Researcher: How does a small helical binder grip a surface that mixes greasy side chains with charges and exposed backbone, when every polar group it covers must give up water? The target is a putative Se/S carrier protein-like domain-containing protein from Eubacteriales.

Target sequence: MRYKSKETGGEMSECLATMISGNYALAVVNELGREGYRFMVMPTPCRIARAGCGHCIRLPEEHIPVLRNKCNQLGYAISEIYRIVPENNRSRYVRIYPG

Starting binder: QREFGEDSAEARAFRILERFYRNHFRKFSEEEQAELVDEYVDAFADQQGISYEEAKERFRRYYEEQGFDSERLYRLLQ

Folding the sequences together gives this model.
């Protein structure tokens, strides 16, 4: 899923933030939704998913600090963050956290 | 007899989608809602190693099996 902000015409990177529980991801997205953010919860791609399941949060890279702050307030840990890099055939994922 | 166990990948993924739909979809246009559902289903298909159409069908069957009442969400899975 692509975040619908189009301010930069596609130069803006999107990221996936993984968590140990899809319910935690949903709770965080719900809280941020009340603040006006439109992030998406989605199944984690198999290339970065441990054990072939799980959910992550898709968000613009510029909003990662917002996500980190909310997760800290709620006590939910972010496991990893990946930048989505578009390629000809399929997206590539580059881990940016932990760095 | 139920096709899907409570801890099946389909049950877990669909319940997250349904809860996300209930809490957020009203903030999106109908076109955006369709895109979100399509991308969610596609990501599930990728994760499970199945086709998009098979993933979509499994979600429809799970919806029908459980008797959810989110009619708009059901239409978006068609």
């Amino acid at each position: 899923m692509r975040y619908k902000s189009k301010e930069t015409g596609g130069e803006m990177s999107e990221c996936l933030a993984t968590m140990i529980s899809g319910n935690y991801a949903l709770a965080v997205v719900n809280e941020l939704g009340r603040e006006g953010y439109r992030f998406m919860v989605m199944p984690t791609p198999c290339r970065i998913a441990r054990a072939g399941c799980g959910h992550c949060i898709r968000l613009p890279e510029e909003h990662i600090p917002v996500l980190r702050n909310k997760c800290n307030q709620l006590g939910y840990a972010i496991s990893e963050i990946y930048r989505i890099v578009p390629e000809n055939n399929r997206s590539r994922y580059v881990r940016i956290y932990p760095g | 007899q139920r096709e899907f166990g409570e801890d099946s990948a389909e049950a877990r993924a669909f319940r997250i989608l349904e809860r996300f739909y209930r809490n957020h979809f009203r903030k999106f246009s109908e076109e955006e809602q369709a895109e979100l559902v399509d991308e969610y289903v596609d990501a599930f298909a990728d994760q499970q190693g199945i086709s998009y159409e098979e993933a979509k069908e499994r979600f429809r069957r799970y919806y029908e099996e459980q008797g959810f009442d989110s009619e708009r969400l059901y239409r978006l899975l068609q």

Modeller: The site spans a helix, strands and loops, and the binder meets it mainly with its first two helices. All structures and outcomes here are computed, and none is confirmed by experiment.

Researcher: Would F20V, Y40K and F44Y together hurt binding?

Modeller: Yes, they're predicted to hurt badly, and the model cannot place the binder reliably. In the starting design, Phe20 rests on the target's Leu26, Val29 and Met40. Tyr40 covers the target from Met40 to Pro43 and hydrogen-bonds to His55, while Phe44 meets Pro43. Losing aromatic surface may be the cost, but the mutations can't be separated.

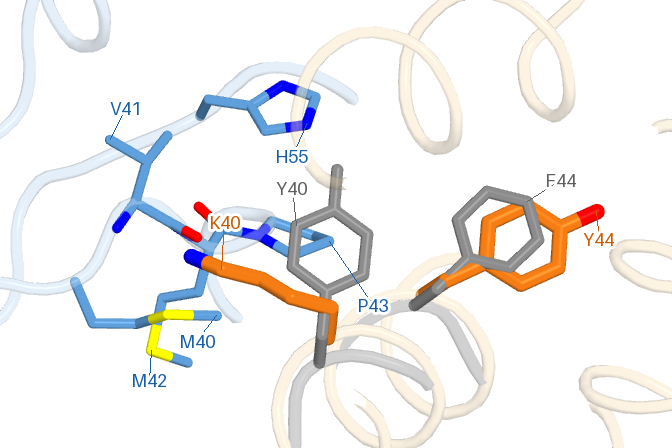
Y40K and F44Y on the earlier pose near target Met40 to Pro43 and His55, with old side chains gray, new ones orange and target residues blue. Only one of the repeated predictions is pictured each time, with dashes for its possible hydrogen bonds; some don't hold up in repeat predictions, and the text doesn't count them.

Researcher: Does the binder attach better after R12W?

Modeller: No, less well in the prediction. Arg12, in the first helix, has no lasting target contact. Tryptophan only grazes the target's Gly22 and His55, and the binder's Ile16 loses contact with target Asn23.

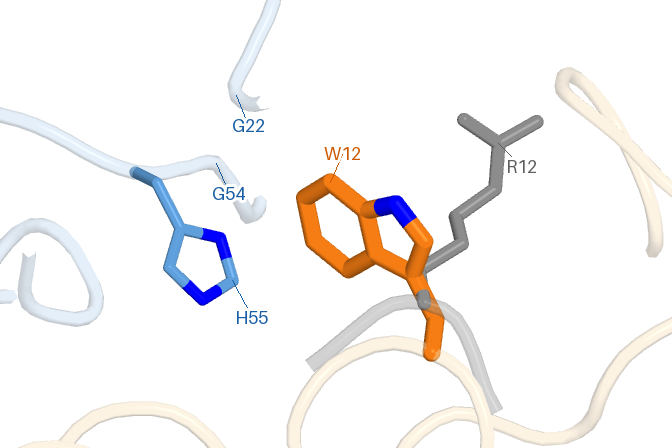
R12W with target Gly22, Gly54 and His55.

Researcher: Up, down or flat after F20D, E39L and F44D?

Modeller: Predicted binding is far down, with no dependable pose. Glu39 only brushes target Arg58 beforehand. The aspartates put charges where phenylalanines meet nonpolar target residues, which is probably costly.

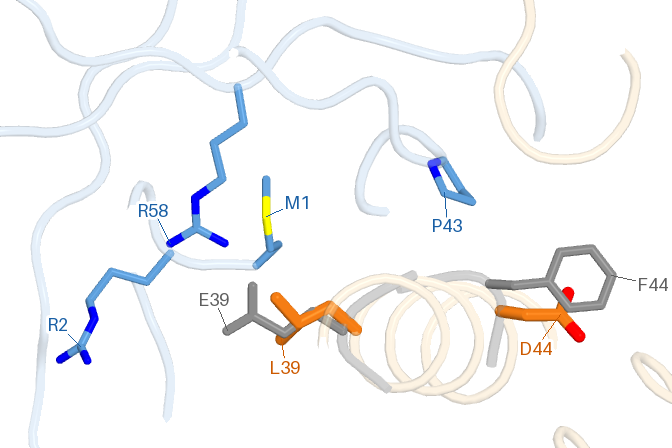
E39L and F44D on the earlier pose near target Pro43 and Arg58.

Researcher: Would R19I, Q47I and Q48Y hurt?

Modeller: Yes, severely by prediction, and the binder's placement becomes uncertain. Arg19 hydrogen-bonds to target Asn23, Gln47 bonds to the backbone of target Thr44 and Gly54, and Gln48 skims Gly52. Isoleucine's side chain can't form such bonds, which may contribute.

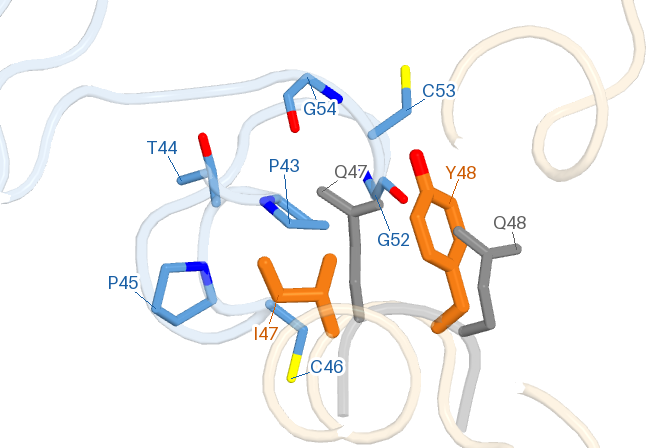
Q47I and Q48Y on the earlier pose near target Thr44, Gly52 and Gly54.

Researcher: Is attachment better after K27L?

Modeller: Yes, it's predicted to attach better, making this the best design so far. Lys27, at the end of the first helix, hydrogen-bonds to the backbone of target Gly33. Leucine instead lies against Gly33 and Arg38, keeping the bond from its own backbone to Arg38. Nonpolar contact seems to suit this spot, and removing a positive charge near arginine may help.

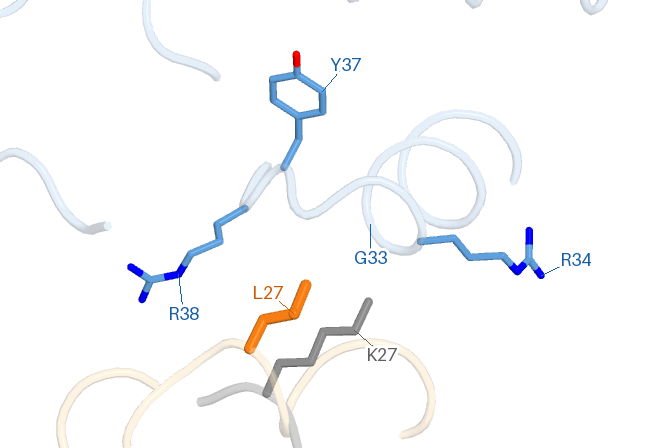
K27L with target Gly33, Arg34, Tyr37 and Arg38.

Researcher: With Leu27 carried forward, is R12W up, down or flat?

Modeller: Down, in the model. Where arginine has no steady partner, tryptophan just skims target Gly22, Asn23 and His55. The ring apparently finds nowhere to bury itself.

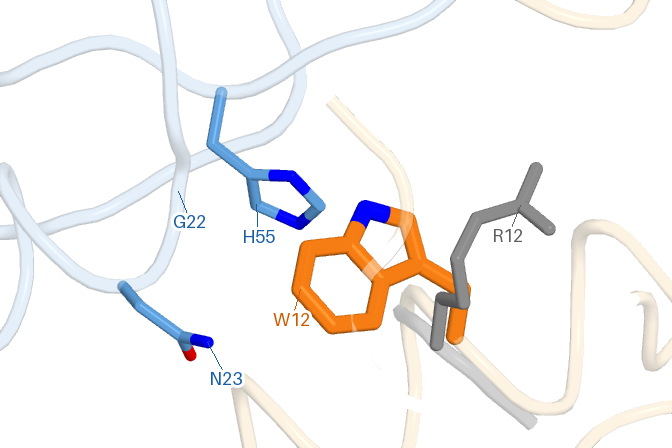
R12W with target Gly22, Asn23 and His55.

Researcher: Would E35L, L36M and E39I in the second helix hurt?

Modeller: Yes, the predicted loss is large, and no convincing complex forms. Replacing Glu35 removes a like charge near target Glu7. However, the step also alters Leu36, which touches target Met40, and removes the salt bridge from Glu39 to target Arg58.

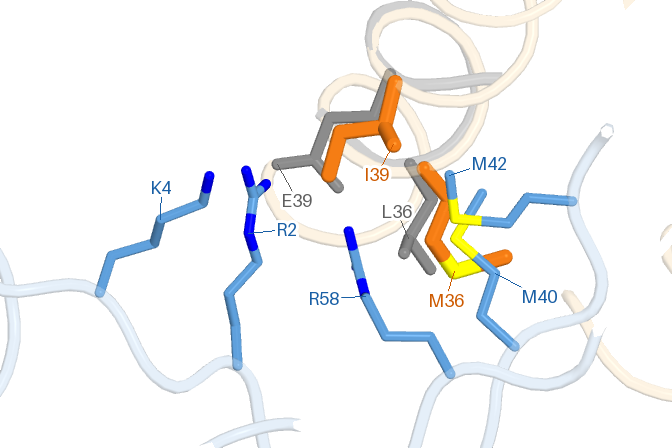
E39I and L36M on the earlier pose near target Arg2, Met40 and Arg58.

Researcher: Does it attach better with F28L, E32T and Q47R?

Modeller: No, it's expected to attach far less well. Leu28, in the binder's loop, still touches target Arg38, and Arg47 keeps the bonds to the target backbone, extending them to Cys53. But Thr32 gives up glutamate's salt bridge to Arg38, and Leu27 loses its backbone bond there. A looser hold on Arg38 is a plausible cause.

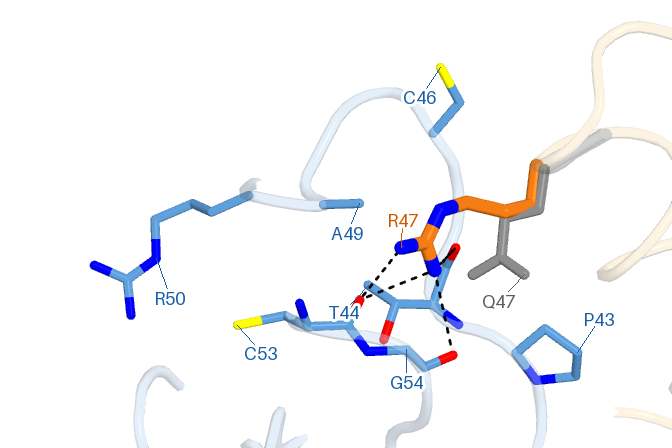
Q47R with target Thr44, Ala49, Cys53 and Gly54.

Researcher: Up, down or flat for R19K, E32N and E35L?

Modeller: Sharply down in the prediction, with the pose unresolved. Lysine shortens the side chain that reaches target Asn23 and Leu26, and neutral asparagine can't form a salt bridge with Arg38. Any relief from removing Glu35 near target Glu7 appears insufficient.

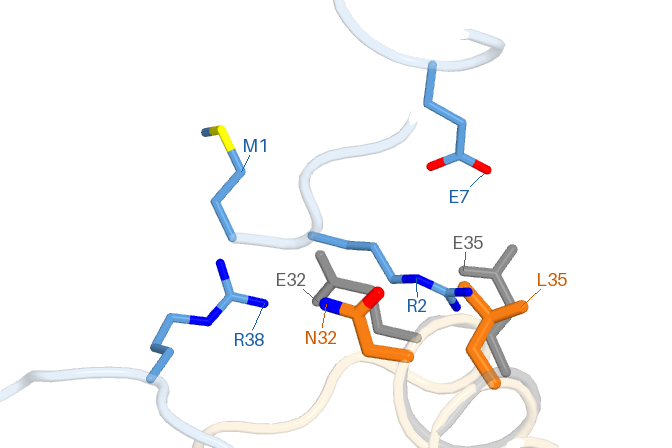
E32N and E35L on the earlier pose near target Glu7 and Arg38.

Researcher: Would A9R, H24S and L27V hurt?

Modeller: No, they should help, according to the model, and this becomes the best design so far. Val27 keeps leucine's contacts and adds target Gly36. Arg9 lightly touches target Ala51 and Cys53, which alanine doesn't reach. Ser24 drops histidine's hydrogen bonds to target Val29 and Asn30, so those seem dispensable here. The binder's Phe20 also trades target Leu26 for Val41. All three mutations carry forward, and none can take the credit alone.

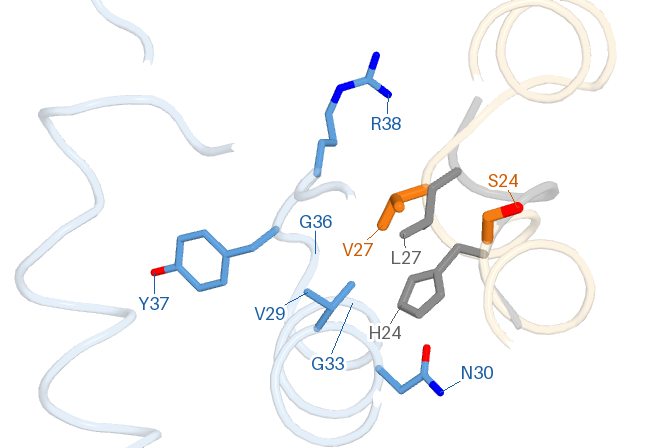
L27V and H24S with target Val29, Asn30, Gly33, Gly36 and Arg38.

Researcher: Is attachment better after V27T, E32D and F44W?

Modeller: No, predicted attachment is much weaker. Thr27 hydrogen-bonds to target Arg38 but loses valine's snug fit against Gly33 and Gly36. Asp32 keeps the charge yet loses the salt bridge, probably because it is shorter. Trp44 meets target Pro43 more fully than phenylalanine, without rescuing the combination.

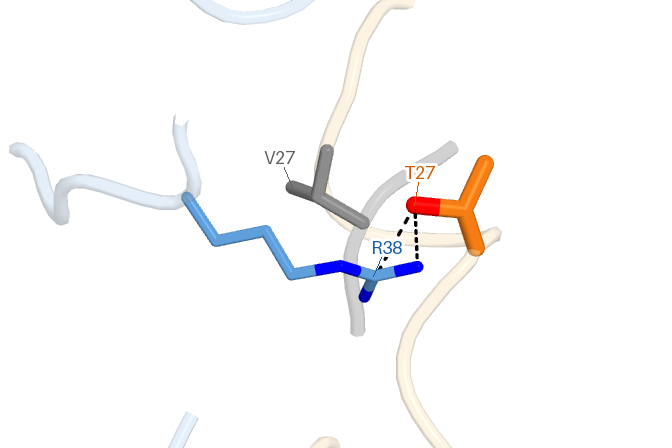
V27T beside target Arg38, with the old binder laid onto the new pose.

Researcher: Up, down or flat with V27K, E32S and Y63F?

Modeller: Far down by prediction, with no trustworthy placement. Tyr63, in the third helix, has no steady target contact. Suspicion falls on the other mutations, which put a positive charge beside target Arg38 and remove its acidic partner.

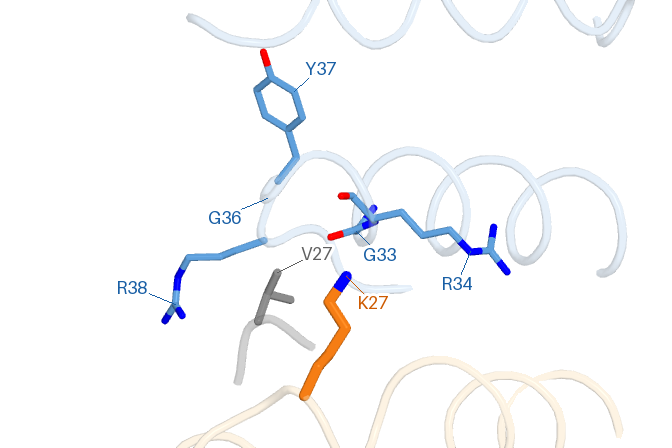
V27K on the earlier pose near target Gly33, Gly36 and Arg38.

Researcher: Would A43V hurt?

Modeller: Yes, it's predicted to hurt a great deal. Ala43, in the second helix, sits against target Pro43, and valine reaches Met42 as well. But the binder's Asp46 loses its hydrogen bond to the backbone of target Cys46, and Gln47 loses its bond to Gly54. The extra bulk probably nudges the helix out of position.

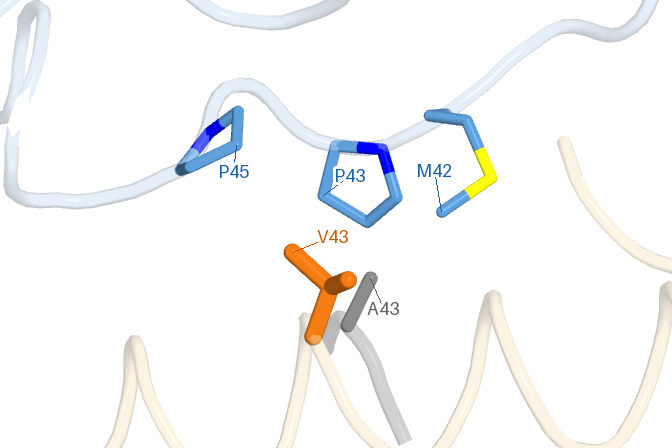
A43V with target Met42, Pro43 and Pro45.

Researcher: Does it attach better after N23E, R26V and F44L?

Modeller: No, much less well in the model. Glu23 adds a hydrogen bond to target Asn30, and Leu44 sits closer against Pro43. Val26 removes a like charge near target Arg34, but also the contact with it. Meanwhile Val27 leaves target Gly33 and Gly36, and Phe20 leaves Val41, which may outweigh the gains.

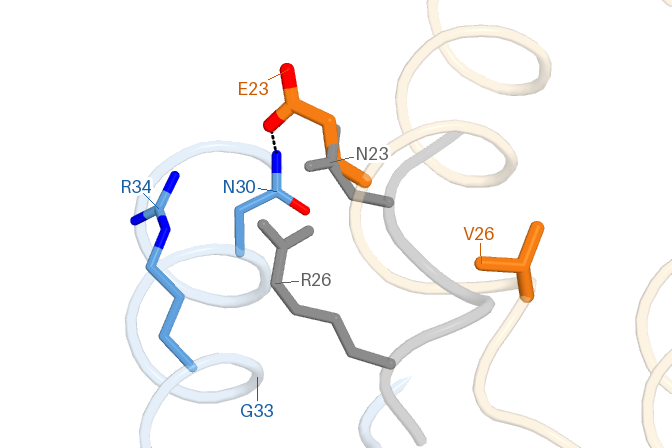
N23E and R26V with target Asn30, Gly33 and Arg34.

Researcher: Up, down or flat after F20V, L36M and D46Y?

Modeller: Predicted binding is steeply down, and the model settles on no reliable pose. Phe20 and Leu36 both press on target Met40, and Asp46 bonds to the backbone of Cys46. The step disturbs both patches, so the cause is unclear.

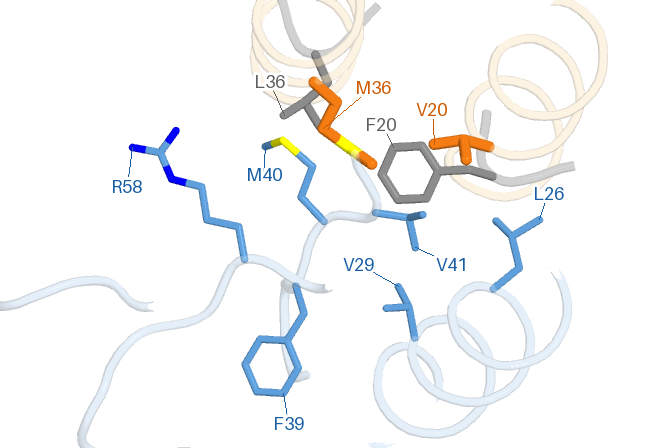
F20V and L36M on the earlier pose near target Val29, Met40 and Val41.

Researcher: Would V27E, F28V and A43M hurt?

Modeller: Yes, heavily in the prediction. Glu27 and Val28 keep only a faint touch on target Arg38. Met43 reaches beyond Pro43 to the target's Leu16, Met42 and Pro45, but the binder shifts, and Arg19 loses target Asn23 and Leu26. This fits the idea that bulk at position 43 displaces the binder, though it doesn't isolate that effect.

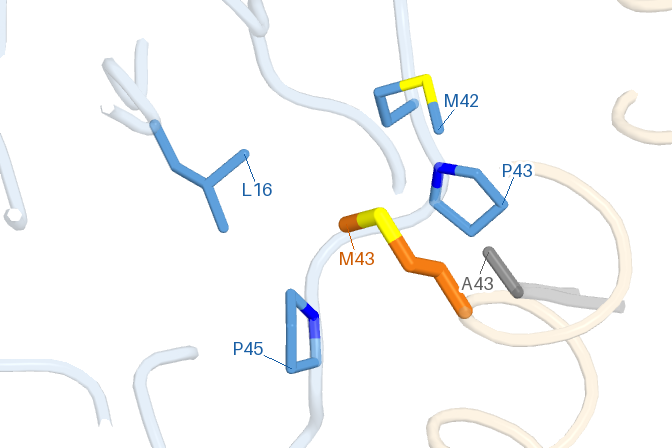
A43M with target Leu16, Met42, Pro43 and Pro45.

Researcher: Is attachment better with R26P, V27N and Y40D?

Modeller: No, it's predicted to be far worse, with the pose in doubt. Proline can disrupt the first helix where Arg26 meets target Arg34, and asparagine replaces valine's nonpolar contact. Aspartate removes the ring covering the target from Met40 to Pro43. Any of these could matter.

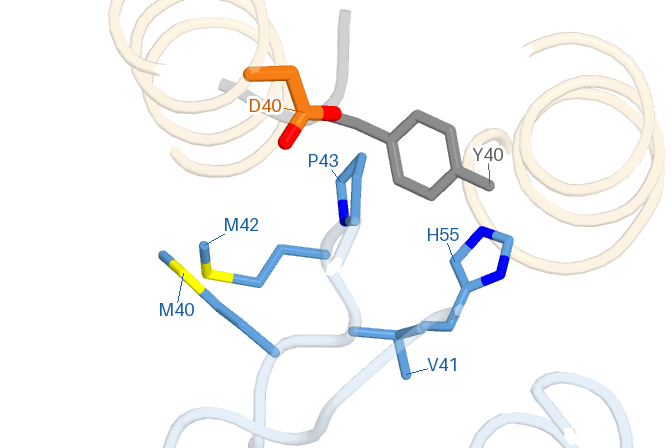
Y40D on the earlier pose near target Met40 to Pro43 and His55.

Researcher: Which design is best overall?

Modeller: The one carrying A9R, H24S and K27V relative to the start. It is predicted to bind better than the starting design, with a confidently modelled interface.

Final binder: QREFGEDSREARAFRILERFYRNSFRVFSEEEQAELVDEYVDAFADQQGISYEEAKERFRRYYEEQGFDSERLYRLLQ

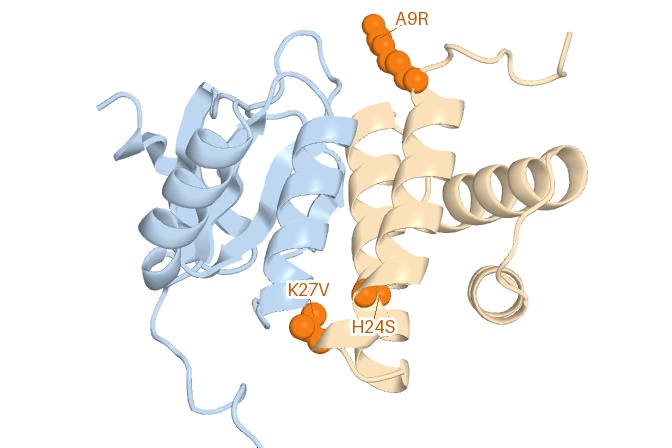
The final complex, with the target pale blue, the binder pale orange and the side chains that differ from the start as orange spheres.

Researcher: What does this target want from a binder?

Modeller: The predictions favor a nonpolar side chain at binder position 27, leucine or valine, against target Gly33 and Arg38. They favor a small one at position 43 and disfavor tryptophan at position 12. Single mutations support these three preferences.

The rest is inferred from contacts and combined mutations. The binder's Phe20 and Tyr40 supply aromatic cover for the target's Val29 and its stretch from Met40 to Pro43, flanked by Ile16 and Leu36. Glu32 and Glu39 provide long acidic side chains for target Arg38 and Arg58. Arg19 hydrogen-bonds to target Asn23, while Asp46 and Gln47 bond to the target's loop backbone. The predictions argue against shrinking or charging the central aromatics, shortening or neutralizing Glu32, and adding bulk that gains local contact at the expense of neighboring hydrogen bonds.